# A nanobody against a prealbumin-like fold domain

An aspartate at the end of a strand, with a lysine in the loop just beyond it, marks this site on a prealbumin-like fold domain-containing protein from Lactobacillales. The starting nanobody sets an aspartate of its own close by. Nothing here has been assayed: the structures and all effects on binding are model predictions.

Target sequence: KTGSVVLNKTDGDTGKTLAGAVFDLYKKNGTKIASGLTTDAKGQIKVNDLKPGDYYFVETAAPAGYELNDSKLNFTVELQTTAKVATVSATNAEKTGSVVLNKTDSD

Starting nanobody: QLQLVESGGGLVQAGGSLRLSCTASGSVDDMGWFRQGPGKEREFVAVISEDESVIYYVDSVKGRFTISRDNAKNTLYLQMNSLKSEDTAVYYCAAWAFFGGMGTAYWGKGTRVTVSS

This is the structural model for those sequences.
């Protein structure tokens, strides 16, 4: 039995979809499932054929002009008889002008 | 394996036009153009969805560049008008396709565009 996930990537302030953001996908225990997953024209990454369990995405490259947000984005693929698509939301904050802040507190 | 081949790059005077093409070796979903200027990170230029219902551009090229595709030929185009020196970059074709249960972006080798003042 397998399930799927869709990651939706947007600008955290405007809600605009962001193509070109790059993510890696892991099982909760840290085993890497995939690398280099890139958001498409709708700001989405789609992954099928996931066994039930806990996972997370980590952004490895932000779109140009955006601050990287490498926080773990957790999700669960549940054991079900009807396929259900897990959904993950990811956001980036635009880089500010001359001031650079620590990555832990973005807008 | 999916291959993307760009063409149409070259040297052009500011204010001029170029048309880039990118042909995919098989069926693809969304397609787009990215570019990397000297000393810069690769940046988004434009994308177009498979059914052409979603099209958008980076602000700096709106009104000057037009993205289009011909799905019968698996070919993506970028019409670039009113070129500026800031448009100088290697332009990369990107295409999304499912392989192994994953939506994966594939990249061409790029075509160089140089805009002289």
């Amino acid at each position: 039995k397998t399930g799927s996930v869709v990651l939706n990537k947007t600008d955290g302030d405007t809600g605009k979809t962001l193509a070109g953001a790059v993510f890696d996908l892991y099982k909760k225990n840290g085993t890497k499932i995939a690398s280099g997953l890139t958001t498409d024209a709708k700001g989405q990454i789609k992954v099928n054929d996931l066994k039930p369990g806990d996972y997370y995405f980590v952004e490895t490259a932000a779109p140009a002009g955006y601050e990287l947000n490498d926080s773990k984005l957790n999700f669960t693929v549940e054991l079900q008889t009807t396929a259900k698509v897990a959904t993950v939301s990811a956001t980036n904050a635009e880089k500010t002008g001359s001031v650079v802040l620590n990555k832990t507190d973005s807008d | 394996q999916l291959q993307l081949v760009e063409s149409g790059g070259g040297l052009v005077q500011a204010g001029g036009s170029l048309r880039l093409s990118c042909t995919a070796s098989g069926s693809v979903d969304d397609m787009g153009w990215f570019r990397q200027g000297p000393g810069k990170e690769r940046e988004f230029v434009a994308v177009i969805s498979e059914d052409e219902s979603v099209i958008y551009y980076v602000d700096s090229v709106k009104g000057r560049f037009t993205i289009s595709r011909d799905n019968a030929k698996n070919t993506l185009y970028l019409q670039m008008n009113s070129l500026k020196s800031e448009d100088t970059a290697v332009y990369y074709c990107a295409a999304w396709a499912f392989f192994g249960g994953m939506g994966t972006a594939y990249w061409g080798k790029g075509t160089r565009v140089t805009v002289s003042s």

Numbering runs sequentially along each chain, not by an antibody scheme. The binder's D30 and W96 both lie against that target aspartate, D40, while its CDR3 loop pairs backbone to backbone with target K46 and N48. Framework residues F34, F44 and V47 of the binder cover target G20, A19 and A41, respectively. Each design makes one substitution in the reference, the best binder so far, beginning with the starting nanobody.

## 1. D30N

Binder D30 rests against target D40 and A41 and hydrogen-bonds to the A41 backbone. Changing it to asparagine is expected to hurt binding badly. The model cannot place this design reliably, so there are no new contacts to read. Removing the apparent repulsion between aspartates may also remove a useful attraction, perhaps to target K42.

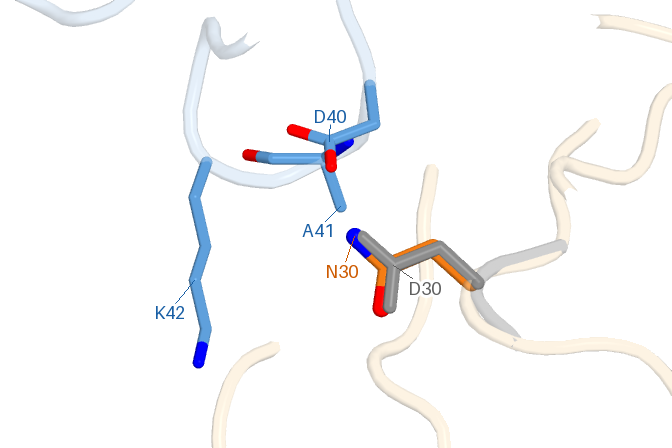
D30N laid onto the reference pose, with the old side chain gray, the new one orange, and target D40, A41 and K42 blue. Each close-up shows one of several predicted models, with close polar atoms joined by dashes; the text goes by what most predictions agree on, which may be fewer bonds.

## 2. G103P

Proline replaces binder G103, whose backbone hydrogen-bonds to that of target K46. This is expected to hurt severely, and no dependable binding mode emerges. Proline lacks an amide hydrogen and restricts the backbone, either of which could break the pairing.

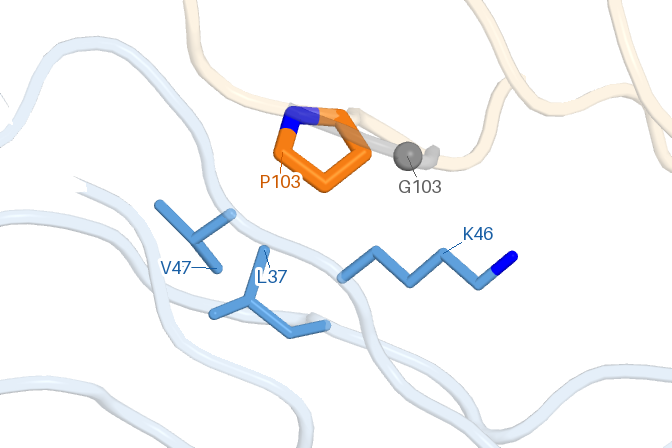
G103P beside target L37, K46 and V47.

## 3. V54K

Binder V54, which leans on target K42, becomes lysine. The substitution is expected to hurt a great deal, leaving the nanobody's placement uncertain. A plausible cause is repulsion between the two lysines where there had been a nonpolar contact.

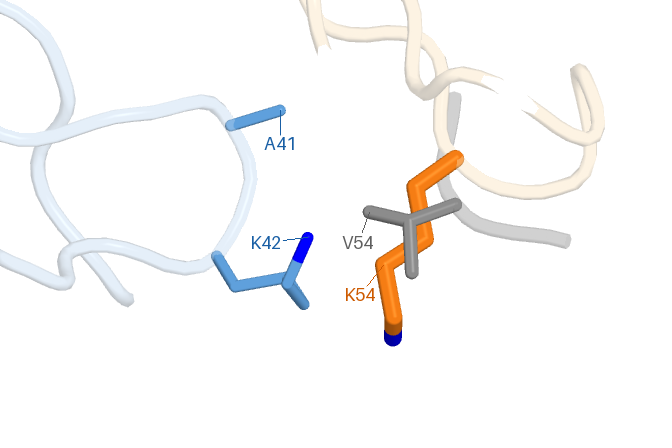
V54K with target A41 and K42.

## 4. F98D

The ring of binder F98 lies against target K46 and N48. An aspartate here is expected to hurt greatly, and the model offers no trustworthy complex. Although a carboxylate might seem a good partner for K46, the position probably favors nonpolar surface against the lysine's long hydrocarbon stem.

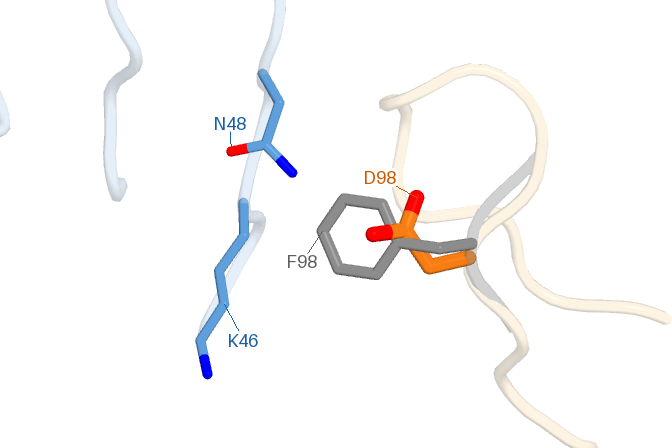
F98D near target K46 and N48.

## 5. D30M

Methionine now takes the place of binder D30, against target D40 and A41. Like asparagine, it is expected to hurt badly and yields no reliable pose. With both a polar and a hydrophobic neutral residue disfavored, the negative charge itself appears to matter.

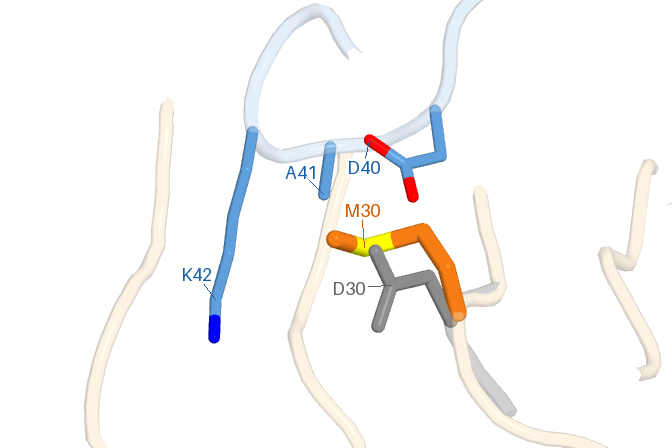
D30M overlaid on the reference pose beside target D40, A41 and K42.

## 6. G101K

Binder G101, which makes a main-chain hydrogen bond with target N48, becomes lysine. The change is expected to hurt severely. No clear docking arrangement results, so the contacts cannot say why lysine is unwelcome, even with the acidic target D49 nearby.

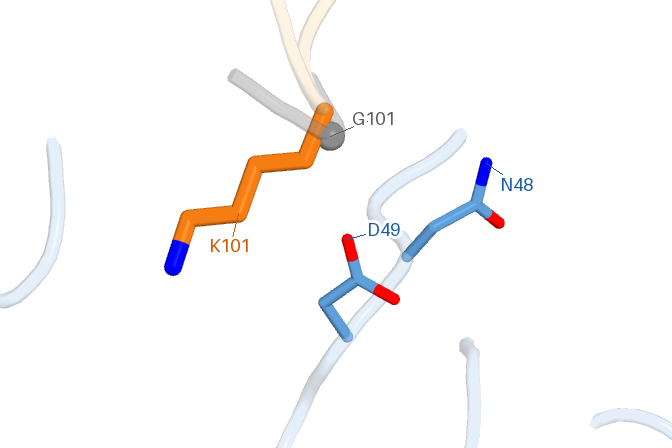
G101K alongside target N48 and D49.

## 7. G103Q

Glutamine replaces binder G103, whose only contact is its backbone bond with target K46. This is expected to help, and the design becomes the reference.

Q103 preserves the backbone pairing, hydrogen-bonds to target D40 and to the backbone of target Q44, and lies against D40 and K46. Binder F98 loses touch with target N48, apparently at an affordable cost. The likely gain is that a long, neutral amide reaches polar groups that glycine cannot.

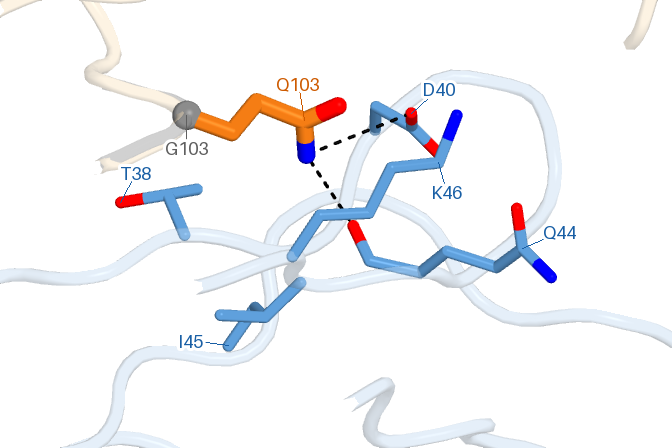
G103Q among target T38, D40, Q44, I45 and K46.

## 8. D30N

With Q103 in place, asparagine again replaces binder D30, which still contacts target D40 and bonds to the A41 backbone. Once more it is expected to hurt greatly.

This time the contacts can be read. N30 hydrogen-bonds to D40 and still touches A41, but loses the bond to the A41 backbone. The new hydrogen bond seems poor compensation for that loss and for the missing charge.

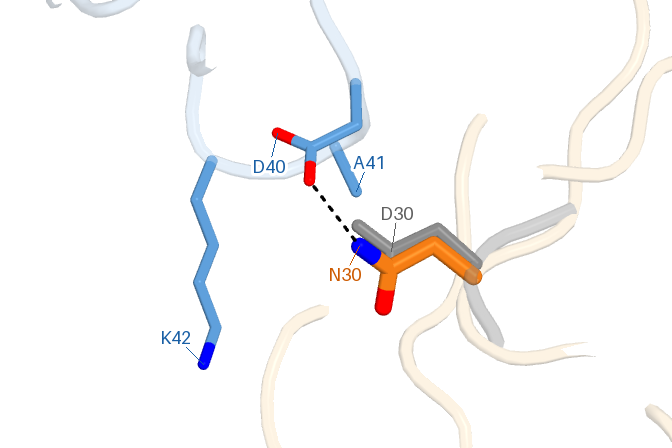
D30N facing target D40, A41 and K42.

## 9. A105Y

The methyl group of binder A105 sits against target T38. Enlarging it to tyrosine is expected to hurt a great deal, and the model no longer settles on a convincing complex. There is probably too little room for a ring against this strand.

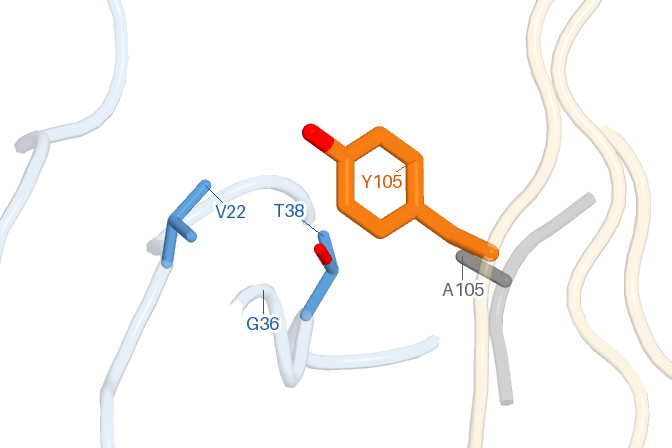
A105Y with target V22, G36 and T38.

## 10. G101H

Histidine replaces binder G101, the backbone partner of target N48. It is expected neither to help nor to hurt appreciably, so the reference keeps glycine.

H101 retains the backbone bond, contacts target N48 and D49, and hydrogen-bonds to D49. Those additions may only offset the cost of burying polar groups or giving up glycine's backbone freedom. A side chain can evidently fit, although lysine was tried without Q103, so the two are not directly comparable.

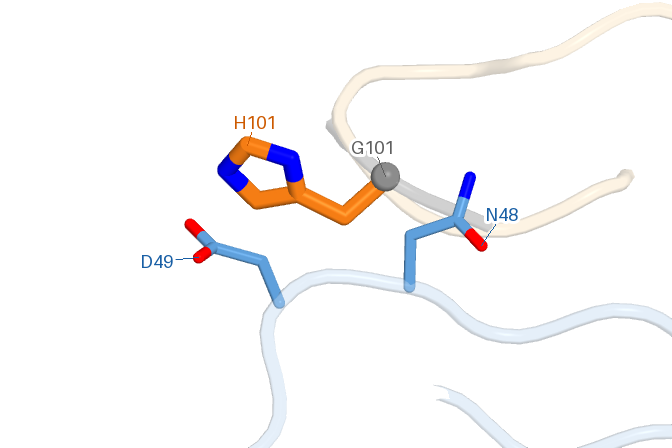
G101H next to target N48 and D49.

## 11. M102I

Binder M102, which covers the hydrophobic patch of target A34, L37 and V47, becomes isoleucine. The exchange is expected to help and is carried forward with Q103.

I102 only grazes those residues and target K46, so closer contact does not explain the gain. One possibility is that a β-branched residue steadies the extended backbone between binder positions 101 and 103, both of which pair with the target.

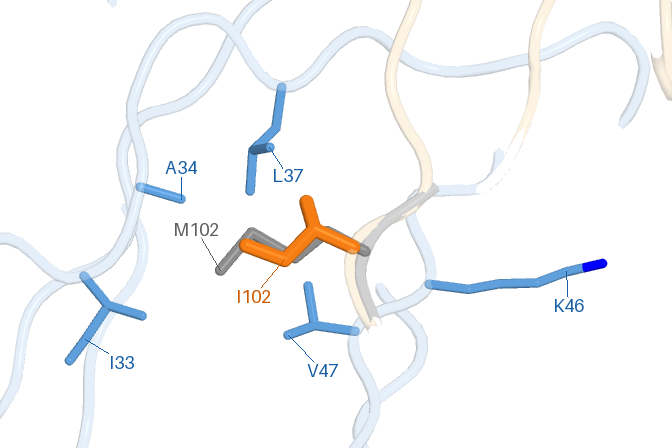
M102I by target I33, A34, L37, K46 and V47.

## 12. F98L

Binder F98 now rests on target K46 alone. Leucine in its place is expected to hurt, and phenylalanine stays. L98 loses K46 and merely brushes target N48, suggesting that hydrophobicity is insufficient without the ring's reach and broad face.

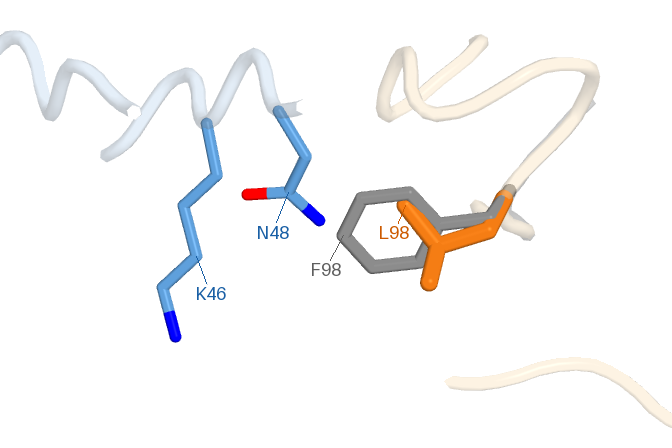
F98L beside target K46 and N48.

## 13. Y56H

Histidine replaces binder Y56, which initially hydrogen-bonds to the backbone of target T17 and A19 but in the current reference only skims T17 and L18. The substitution is expected to help, so H56 joins I102 and Q103 in the reference.

H56 makes glancing contact with target T17 and A41, which hardly accounts for the improvement. The smaller ring may simply be easier to accommodate.

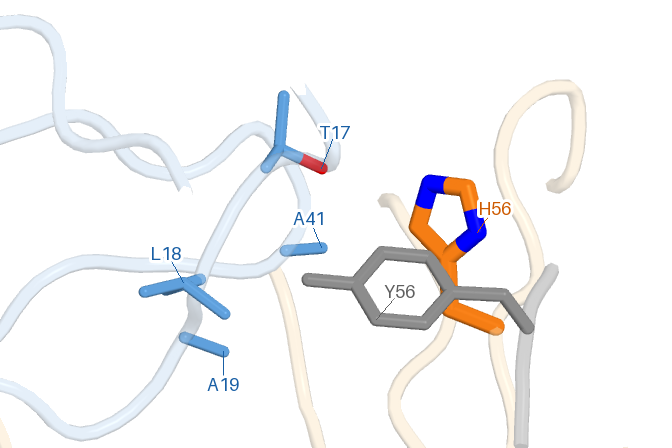
Y56H near target T17, L18, A19 and A41.

## 14. F98D

Aspartate replaces binder F98 in the updated reference, where the ring still lies on target K46. Here too it is expected to hurt severely.

D98 finds no lasting contact with the target, and binder Q103 loses its hydrogen bond to the backbone of target Q44. No steady salt bridge to K46 appears. The ring may therefore also help position the rest of CDR3.

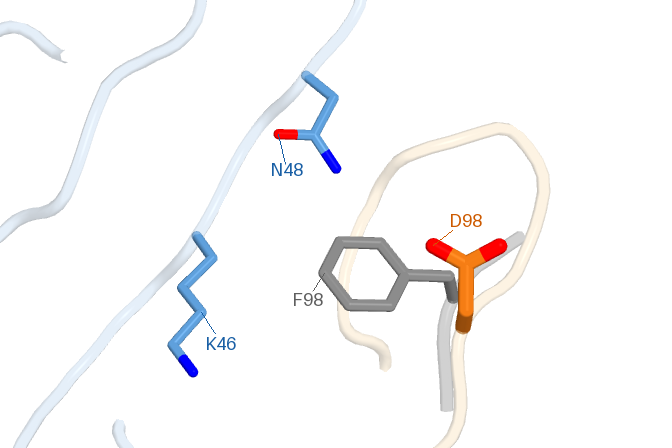
F98D with target K46 and N48.

## 15. Q103V

Binder Q103 hydrogen-bonds to target D40 and the Q44 backbone, and both pairs with and lies against target K46. Substituting valine is expected to hurt greatly.

V103 keeps only the backbone pairing. Elsewhere, binder F98 comes away from K46, and binder E41 loses a contact with target A64. This supports the idea that glutamine's length and amide provide its advantage and help seat the whole nanobody.

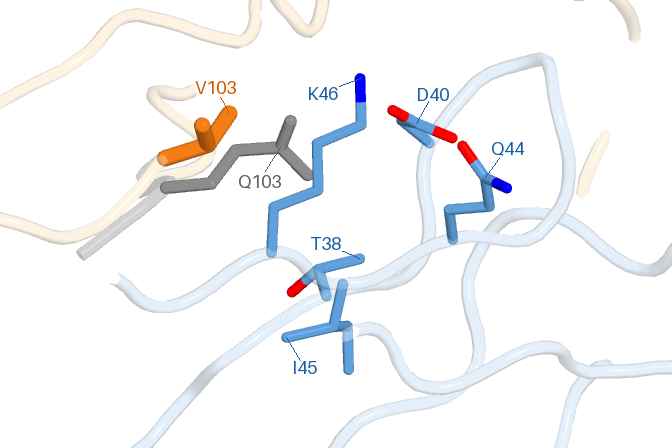
Q103V among target T38, D40, Q44, I45 and K46.

## 16. S49Q

Binder S49, in light contact with target A41 and K42, becomes glutamine. The longer side chain is expected to hurt, and serine is retained. Q49 touches the same residues just as lightly, while binder E41 parts from target A64. The added bulk may shift the nanobody without offering anything in return.

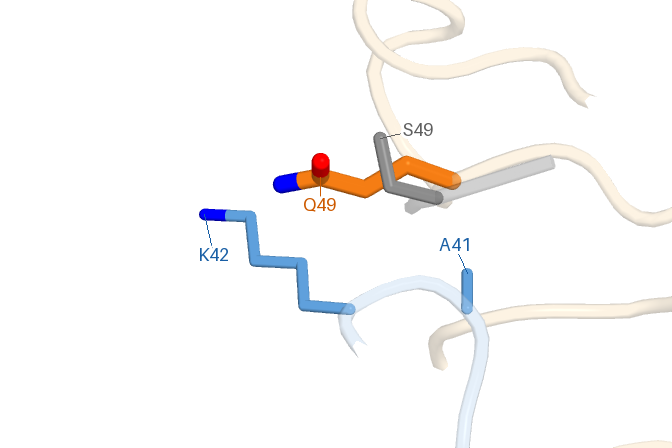
S49Q beside target A41 and K42.

## What this target wants from a binder

The best overall is design 13, combining Y56H, M102I and G103Q. It is predicted to bind far better than the starting nanobody, with a confidently modelled interface.

Final sequence: QLQLVESGGGLVQAGGSLRLSCTASGSVDDMGWFRQGPGKEREFVAVISEDESVIHYVDSVKGRFTISRDNAKNTLYLQMNSLKSEDTAVYYCAAWAFFGGIQTAYWGKGTRVTVSS

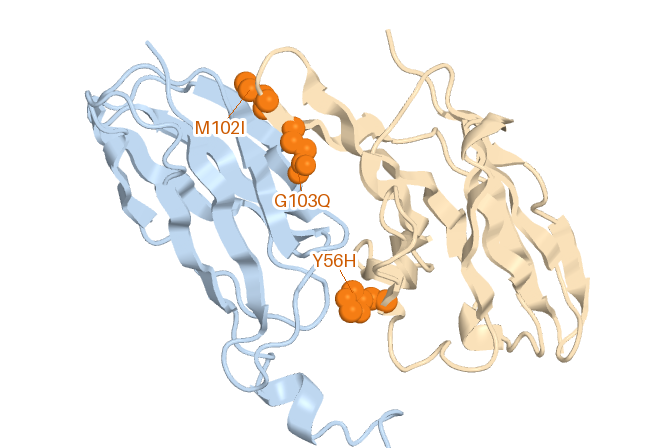
The whole final complex, with the target pale blue, the binder pale orange, and the changed side chains H56, I102 and Q103 as orange spheres.

The predictions favor a CDR3 that pairs with the backbone of target K46 and N48 through binder positions 103 and 101. Of the residues tried, glutamine is best at 103, where it reaches target D40 and Q44. Glycine suffices at 101, with histidine tolerated, and isoleucine is preferred to methionine at 102. Around this segment, the model favors phenylalanine at 98 against target K46 and a small side chain at 105 against target T38.

Outside CDR3, the predictions favor aspartate at binder position 30. Despite its closeness to target D40, it bonds to the A41 backbone and, in the final complex, forms a salt bridge with target K42. Valine is preferred to lysine at 54, histidine to tyrosine at 56, and serine to glutamine at 49. Binder W96, F34, F44 and V47 supply further contacts, and binder E41 forms a salt bridge with target K95, but these positions are never varied.

The predictions argue against neutralizing binder D30, removing the ring at 98, adding bulk at 49 or 105, putting lysine at 54 or 101, and using proline or valine at 103. At this site, neither an added hydrogen bond nor an apparently complementary charge is enough on its own to improve predicted binding.